# Binding the loops and C-terminal helix of XisI

A tryptophan sits in a loop of the target, the XisI protein from Runella, between a patch of acidic strand residues and a stretch leading into a tyrosine-bearing helix. The starting design was a 91-residue minibinder laid across this surface. All structures and binding outcomes here were predicted from modeled complexes, not measured.

Target sequence: MEKLKQYQTILCELVENFAQTPFSVQPNLENQAITDTVHNHFQVVTLGWENNKFVFETVLHFDIKDGKIWIQQNWTDILIDEELIRRGVNKEDIILGFLPPYAREYAQLTA

Starting binder: MKYIENFVSNQDELVDEVKDAVNEQALEALKKGITEVLYEDLKKKVGEALKKKGYNPPSGVKQKYIFLLPSDYPGRAKLFEKDGKLYIKLN

Computed backbone of the complex, before any changes:
């Protein structure tokens, strides 16, 4: 199977698994997985009413660009790069897109 | 997959708190005459300051806003490597 299809499958499963995880203390919140394998966008949004405040926030967002997985948003306590590697993604194919371009080369110094 | 138990529902508010903590800790270092701050030390101090205020943002959020510090202070803050470690030059 082509690497692109492999990565699409990994990302779909990851975001769907996350979206099925319940909130423990906020019963009116839910996670929704939103996937687009045509344009290679994969995200989870958290939405709902928390007391008197409507929440609508992206907590995970991935893109596939030129054979690489871009982590554009990670507002979870998951070590997403390690989870992607565990699921079969090559480490060199993971880009921390949420970092400014000039700073990405320094990301390996923080491990 | 792990779930965040103490999720802050307003990301904009948490981002503001993280940015403030980063700036405050960078200023504290400058007050002590430290102009080249080790990234890991800054991240630790930012995390400690946020915990005292009741915030526990994901590690990548703290990383992002520390890495953005040079963009917020052009000509004053710069990322650089020394002896295999990441530093921020504050002046």
């Amino acid at each position: 199977m082509e690497k692109l299809k492999q990565y699409q499958t990994i990302l779909c499963e990851l975001v769907e698994n996350f979206a099925q995880t319940p909130f423990s203390v906020q019963p009116n919140l839910e996670n929704q997985a939103i996937t687009d394998t045509v344009h290679n966008h994969f995200q989870v949004v958290t939405l709902g009413w928390e007391n008197n405040k409507f929440v609508f926030e992206t907590v995970l967002h991935f893109d596939i660009k030129d054979g690489k997985i871009w982590i554009q948003q990670n507002w979870t306590d998951i070590l997403i790069d390690e989870e992607l590697i565990r699921r079969g993604v090559n480490k060199e194919d993971i880009i921390l897109g949420f970092l400014p371009p000039y700073a990405r080369e320094y990301a390996q110094l923080t491990a | 997959m792990k779930y965040i138990e103490n999720f802050v529902s307003n990301q904009d508010e948490l981002v503001d708190e993280v940015k403030d903590a980063v700036n405050e800790q960078a200023l504290e270092a400058l007050k002590k005459g430290i102009t080249e701050v080790l990234y890991e030390d800054l991240k630790k101090k930012v995390g400690e300051a946020l915990k005292k205020k009741g915030y526990n943002p994901p590690s990548g959020v703290k990383q992002k806003y520390i890495f953005l510090l040079p963009s917020d202070y052009p000509g004053r803050a710069k990322l650089f490597e020394k002896d295999g470690k990441l530093y921020i030059k504050l002046n």

The binder's N-terminal loop ran past target F18, F23 and S24, and its helix 1 met that tryptophan, W75. Its helix 3 and strands covered the target from F98 to T110. Each variant carried changes to the best binder so far, called the template.

## Helix 1, helix 3 and the N-terminal loop

The first variant combined Q11→Y, Y39→H and L68→M, and was predicted to bind far more loosely than the template. In helix 1, Q11 had rested against target E57 and W75 and hydrogen-bonded to Q73 and the T58 backbone. Y39 in helix 2 had touched target T110, and L68 in helix 3 had touched P100. A tyrosine may have crowded position 11, but the variant could not be placed reliably enough to tell.

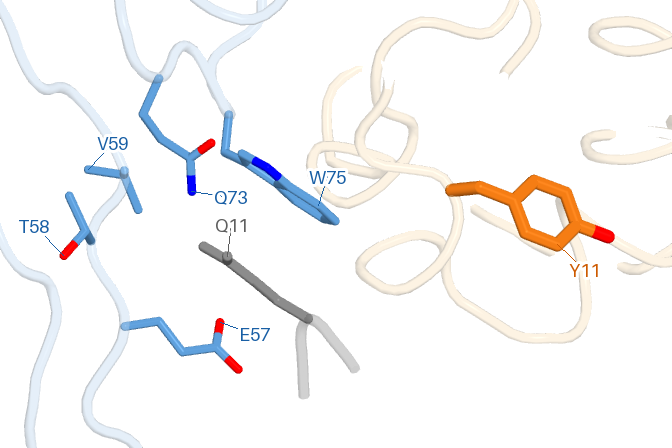
Q11→Y laid onto the earlier pose near target E57, T58, Q73 and W75, with the old side chain gray, the new one orange and target residues blue. The close-ups each come from a single predicted structure, whose polar contacts are dashed; the text counts only contacts that most of the models share.

E5→K, N6→R and F67→M: a far better predicted binder, which became the template. In the loop, R6 formed salt bridges with target E50 and E57 where asparagine had held no lasting contact. Hydrogen bonds from binder E5 to target S24 and binder S9 to target E50 were lost. In helix 3, M67 kept the phenylalanine's contacts with target L99, A103, Y106 and T110, while binder S71 gained one with Y102. Charge pairing plausibly helped, though no change was isolated.

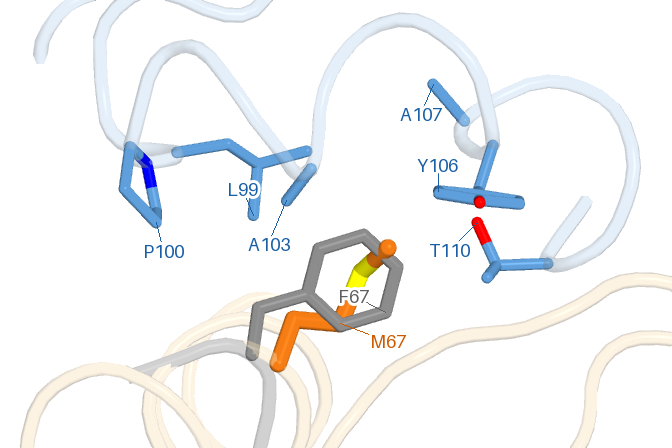
F67→M among target L99, A103, Y106 and T110.

Once G60→S was in the sequence, predicted affinity was higher, and the change was kept. Glycine in helix 3 had only grazed target F98. Serine packed against that ring and hydrogen-bonded to the backbone of target N74, suggesting that a small polar side chain filled unused space.

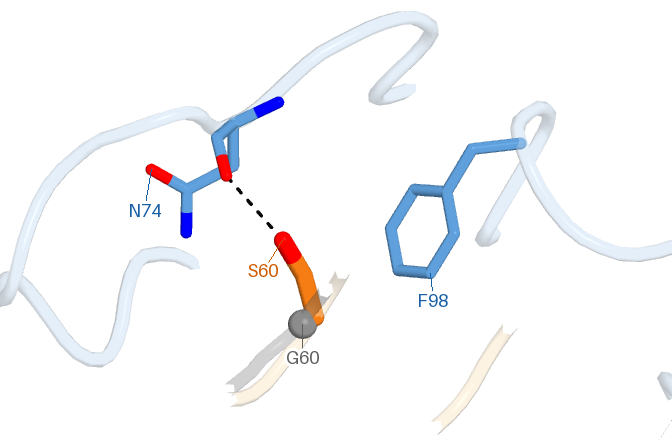
G60→S beside target N74 and F98.

## The N-terminal loop and the acidic strands

Upon Y3→M, V8→K, S9→D and Y39→H, the complex was predicted to form less readily, so the template stayed. The Y3 ring had covered target P22, F23 and S24, whereas methionine reached only T21. Neither K8 nor D9 held a contact, and H39 still touched target T110. Losing the ring, or placing an acid near target E50 and E57, could have been responsible.

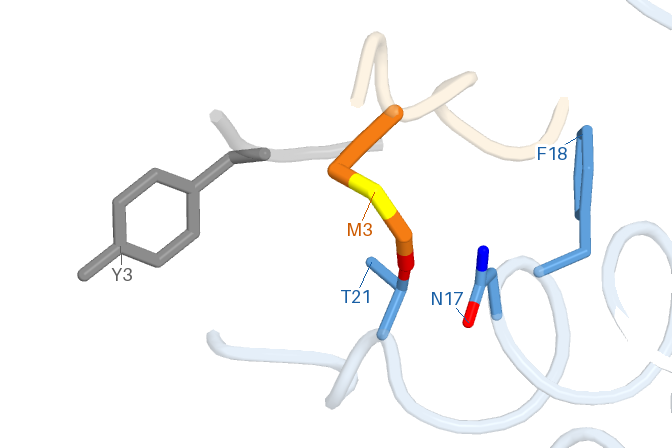
Y3→M near target N17, F18 and T21, with the old binder laid onto the new pose.

The Q11→G variant showed essentially unchanged predicted binding and was not adopted. Glycine kept the backbone hydrogen bond to target E57 but lost the side-chain contacts with E57, T58 and W75. Binder R6 newly met target F23 and L29, and binder V8 met W75, perhaps compensating. The glutamine side chain appeared dispensable.

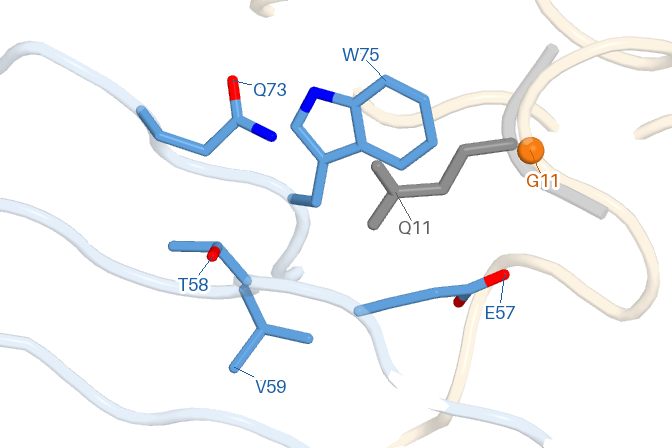
Q11→G beside target E57, T58 and W75.

Relative to the template, V15→A, P70→H and L86→Q were predicted to bind far worse. A15 in helix 1 still touched target W75, and H70 in helix 3 still touched Y102. In strand 3, Q86 kept target L109 but lost Y106. The binder shifted, losing contacts with target F23 and T110. A polar amide may have suited this hydrophobic face poorly, although the other changes could also have moved the pose.

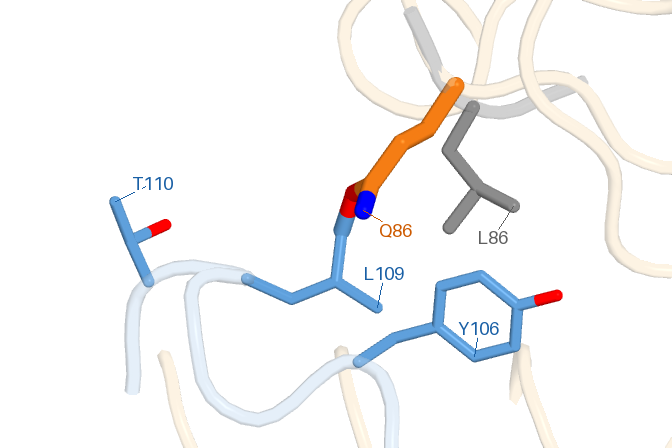
L86→Q near target Y106, L109 and T110.

The next variant, with F7→R, N10→D, Q11→P and M67→L, was predicted to bind about as tightly as the template, which stayed. F7 had lain on target W75, T76 and D77, whereas R7 turned toward L29 and V55 and paired with E50 and E57. D10 held no contact, P11 kept its packing but lost its hydrogen bonds, and L67 no longer reached target Y106 or T110. Gains and losses may have cancelled.

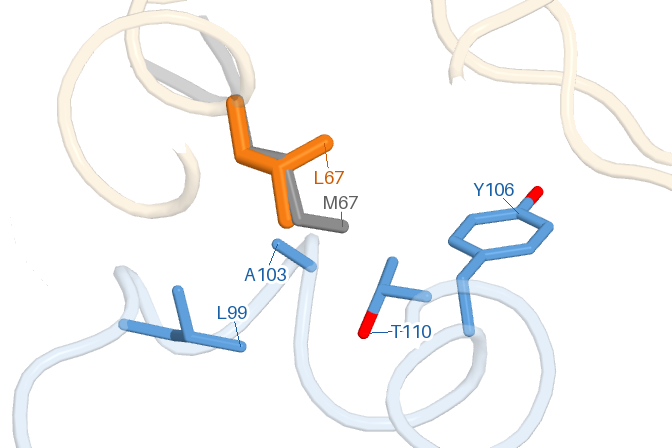
M67→L among target L99, A103, Y106 and T110.

S9→L: no real change in predicted binding, and no new template. Serine had only brushed target E50, K53 and E57, while leucine packed against E50 and V55. Extra hydrophobic contact apparently earned little at this charged edge.

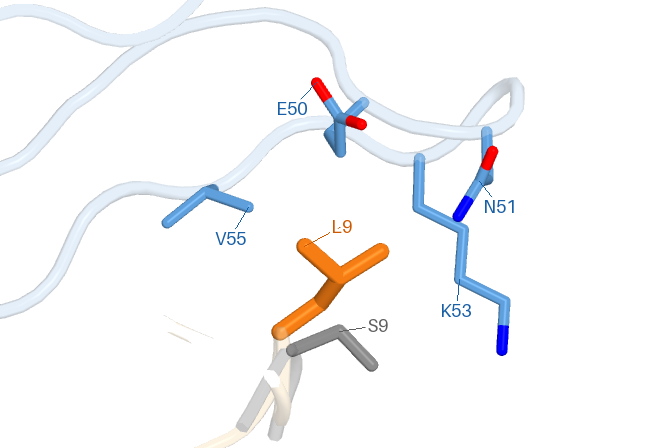
S9→L beside target E50, K53 and V55.

## The binder's strands and loop

Once Y3→S, R6→E, L68→R and L79→D were in the sequence, predicted affinity was far lower. S3 lost the tyrosine's contacts, and E6 replaced the salt bridges to target E50 and E57 with a like charge. R68 still touched target P100. In strand 2, binder L79 had packed against target Y102, A103 and Y106, but aspartate kept only Y106. Charge repulsion and an acid on a hydrophobic surface were both plausible costs.

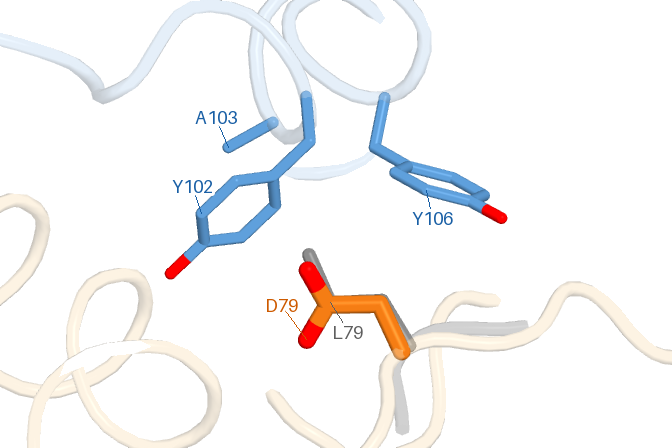
Binder L79→D against target Y102, A103 and Y106.

Upon F7→V, L14→V, E81→K and L86→A, the complex was predicted to form more readily, and this variant became the template. V7 left the target's W75 loop for F23 and T46, with a backbone hydrogen bond to Q26. Binder V8 now met W75, as V14 still did, and binder S9 again hydrogen-bonded to target E50. In strand 2, K81 added packing on target Y106 and a salt bridge to E105, while A86 made only glancing contact. The resettled loop may have helped, but the credit could not be divided.

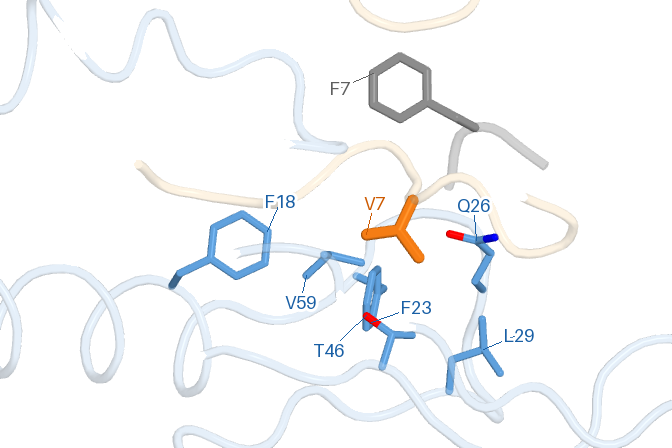
F7→V near target F23, Q26 and T46, with the old binder laid onto the new pose.

The V8→I variant showed about the same predicted binding and was set aside. Both branched side chains packed on target W75, so the extra carbon seemed to add little. A new salt bridge from binder R6 to target D77 brought no evident benefit.

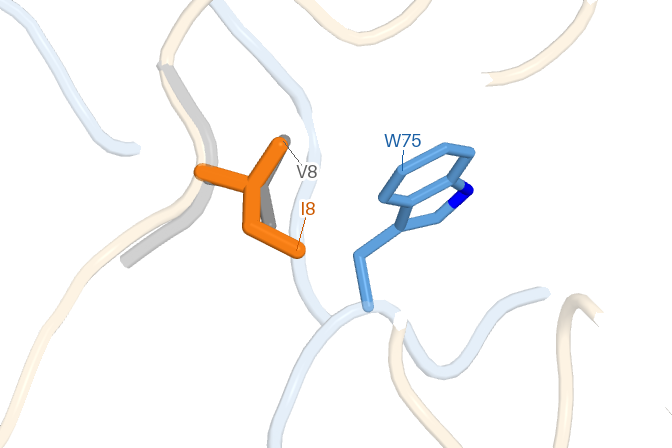
V8→I beside target W75.

Relative to the template, K5→R, L68→M and F80→L were expected to bind about the same, and were not kept. Position 5 in the loop and position 80 in strand 2 retained their hydrogen bonds to target S24 and Y106. These came from the binder's backbone, which probably explained the tolerance. M68 touched target P100 as leucine had.

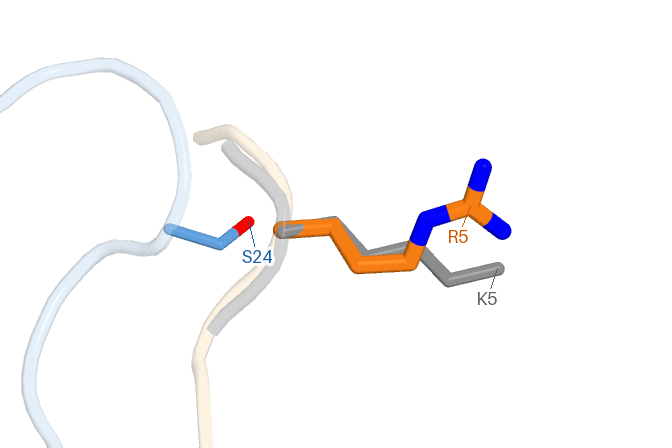
K5→R beside target S24.

## Around target W75 and F18

A variant carrying Q11→R, V61→M and L68→Y was predicted to bind far more loosely than the template. R11 gained a salt bridge to target E57 but lost the backbone bond to it. M61 in helix 3 still touched target W75, while Y68 lost P100. Binder S59 gained hydrogen bonds to the target backbone from T76 to I78, but V7 lost its contacts. Added bulk around W75 may have displaced the binder's loop.

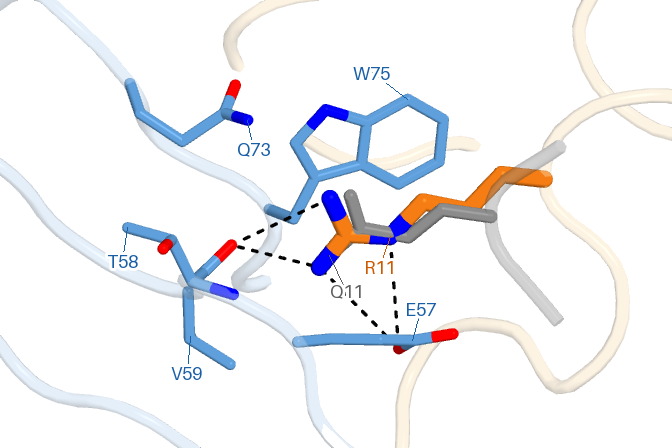
Q11→R near target E57, T58 and W75.

K2→Y, I4→W, Y39→T and V61→F: a far worse predicted binder. I4 had packed on target F18, T21 and F23 while pairing its backbone with P22 and S24. W4 reached further, to N31, V59, T76 and I78, but that pairing vanished, along with V7's contacts. Y2 gained target N17 and F61 gained Q73, while T39 only skimmed T110. The larger rings seemed to buy contact at the expense of the loop's fit.

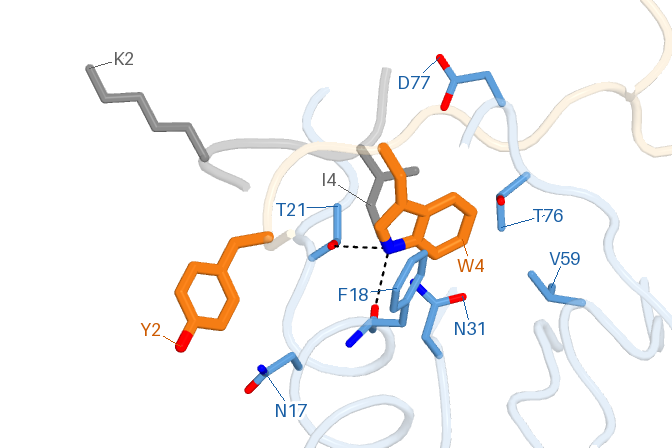
I4→W and K2→Y near target N17, F18, T21, N31, V59 and T76.

## Along target F98 and the C-terminal helix

Once Q11→P, Y39→I and S60→Q were in the sequence, predicted affinity was lower. P11 lost target W75 and its hydrogen bonds, and I39 touched target T110 without the tyrosine's bond to its backbone. Q60 hydrogen-bonded to target N74, I80 and D81, but no longer to the N74 backbone. V7 again came away from the target. Proline had appeared in a neutral variant earlier, which cast some suspicion on the other changes.

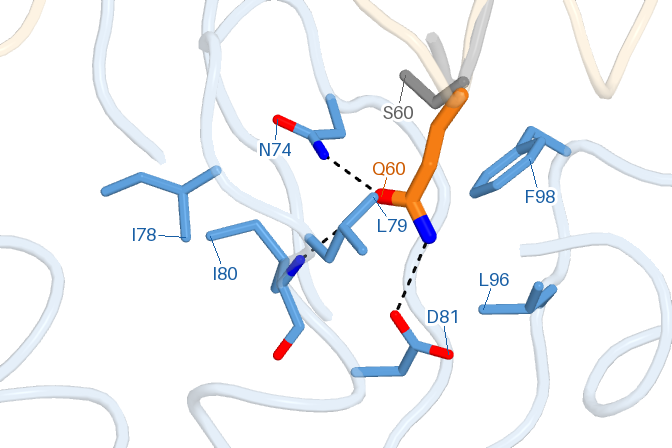
S60→Q near target N74, I80, D81 and F98.

Upon K81→G, the complex was predicted to form about as readily, and the template kept its lysine. Glycine gave up the salt bridge to target E105 and the packing on Y106 and L109, and binder F80 lost its bond to Y106. The contacts did not explain this tolerance, but the result argued against crediting that salt bridge for the earlier gain.

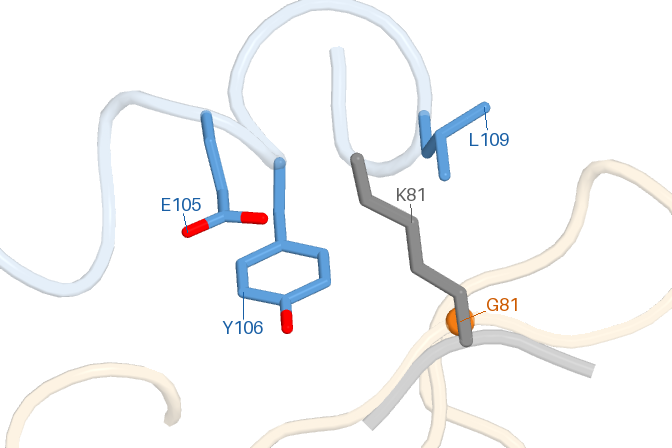
K81→G beside target E105, Y106 and L109.

The variant with V7→N, K43→L, S60→Y and S71→M showed poorer predicted binding. N7 lost target F23 and T46, and binder V8 and S9 lost their hold on target W75 and E50. Y60 reached target I80 and D81 but gave up the N74 backbone bond. L43 made no lasting contact, and M71 preserved serine's contacts with target Y102. Either the loosened loop or the bulk at 60 could have accounted for the decline.

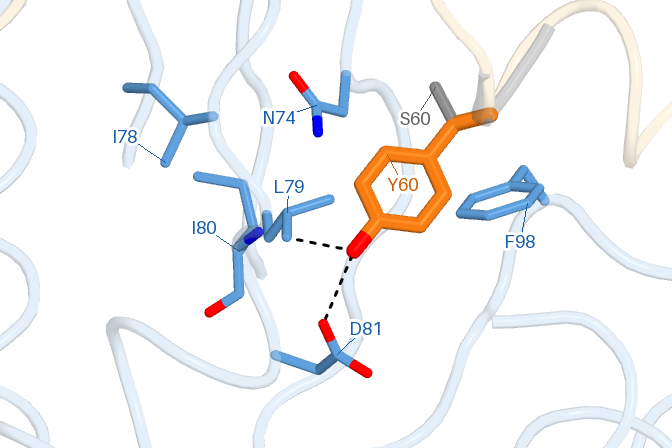
S60→Y near target N74, I80, D81 and F98.

Relative to the template, I4→F, K5→E, Y39→R and S60→K were predicted to bind worse. F4 still packed on target F18 and F23 but lost the backbone pairing, and E5 lost its bond to target S24. R39 hydrogen-bonded to the target backbone at Y106 and L109 instead of T110. K60 left target N74 and F98, and binder Q63 lost its bonds to T110. Both the loop and helix 3 seemed less well seated.

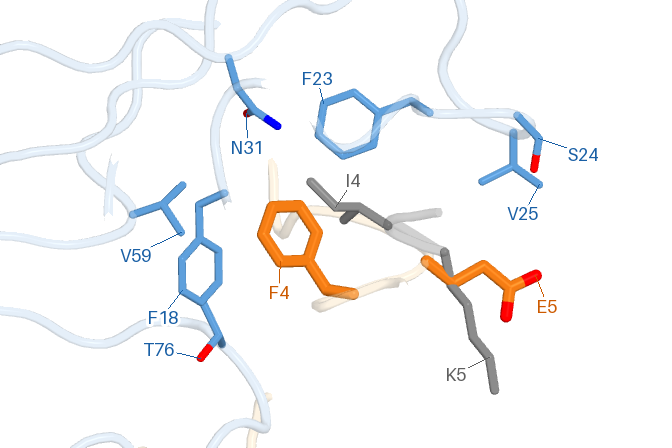
I4→F and K5→E near target F18, F23, S24 and T76.

With K2→Y, I4→M and M67→R, the binder was predicted to hold the target far more loosely than the template did. No reliable pose emerged. K2 had been peripheral, but I4 had paired with the target's loop and M67 had lain among target L99, A103, Y106 and T110. Burying a charge in that largely hydrophobic site was a plausible cause, though it was not isolated.

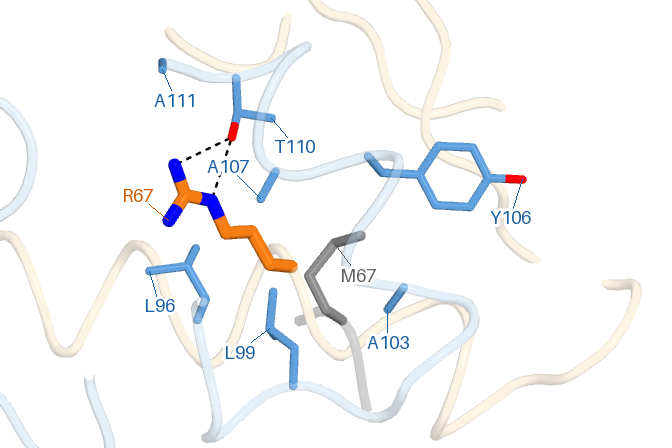
M67→R among target L99, A103, Y106 and T110.

## The whole interface

The best design carried E5→K, N6→R, F7→V, L14→V, G60→S, F67→M, E81→K and L86→A. It was predicted to bind far better than the start, with a confidently modeled interface.

Final binder: MKYIKRVVSNQDEVVDEVKDAVNEQALEALKKGITEVLYEDLKKKVGEALKKKGYNPPSSVKQKYIMLLPSDYPGRAKLFKKDGKAYIKLN

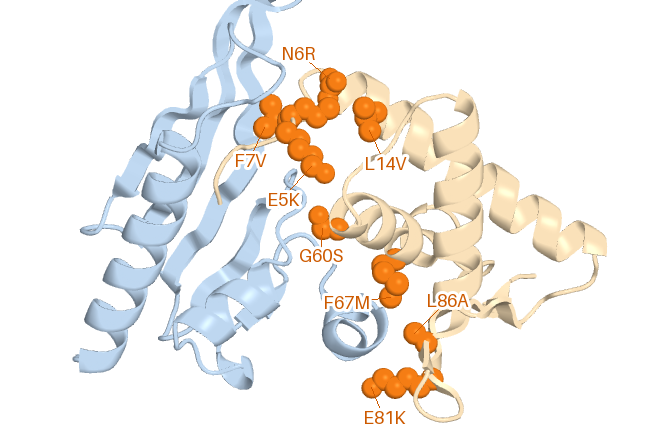
The final complex, with the target pale blue, the binder pale orange and side chains that differ from the start as orange spheres.

The predictions favored a binder loop lying closely along target F18 to Q26, with modest branched side chains at 4 and 7 and tyrosine retained at 3. They favored arginine over an acid at 6, although in the final model it lay on target V25 and Q26 without its earlier salt bridges. Target W75 was best surrounded by compact hydrophobic residues at binder positions 8, 14, 15 and 61. Position 11 tolerated glycine, whereas variants with tyrosine or arginine there fared badly.

Across the site, the predictions favored serine at 60 against target N74 and F98, the only gain traced to a single change. The target's C-terminal helix suited uncharged, hydrophobic side chains at binder 67 and 79, with binder Y39 and Q63 hydrogen-bonding to target T110. Binder positions 9 and 81 were more forgiving. The changes to avoid, all inferred from combined variants, were charges at 67 or 79, replacement of Y39, and larger side chains at 4, 60 or 61, even when they added contacts.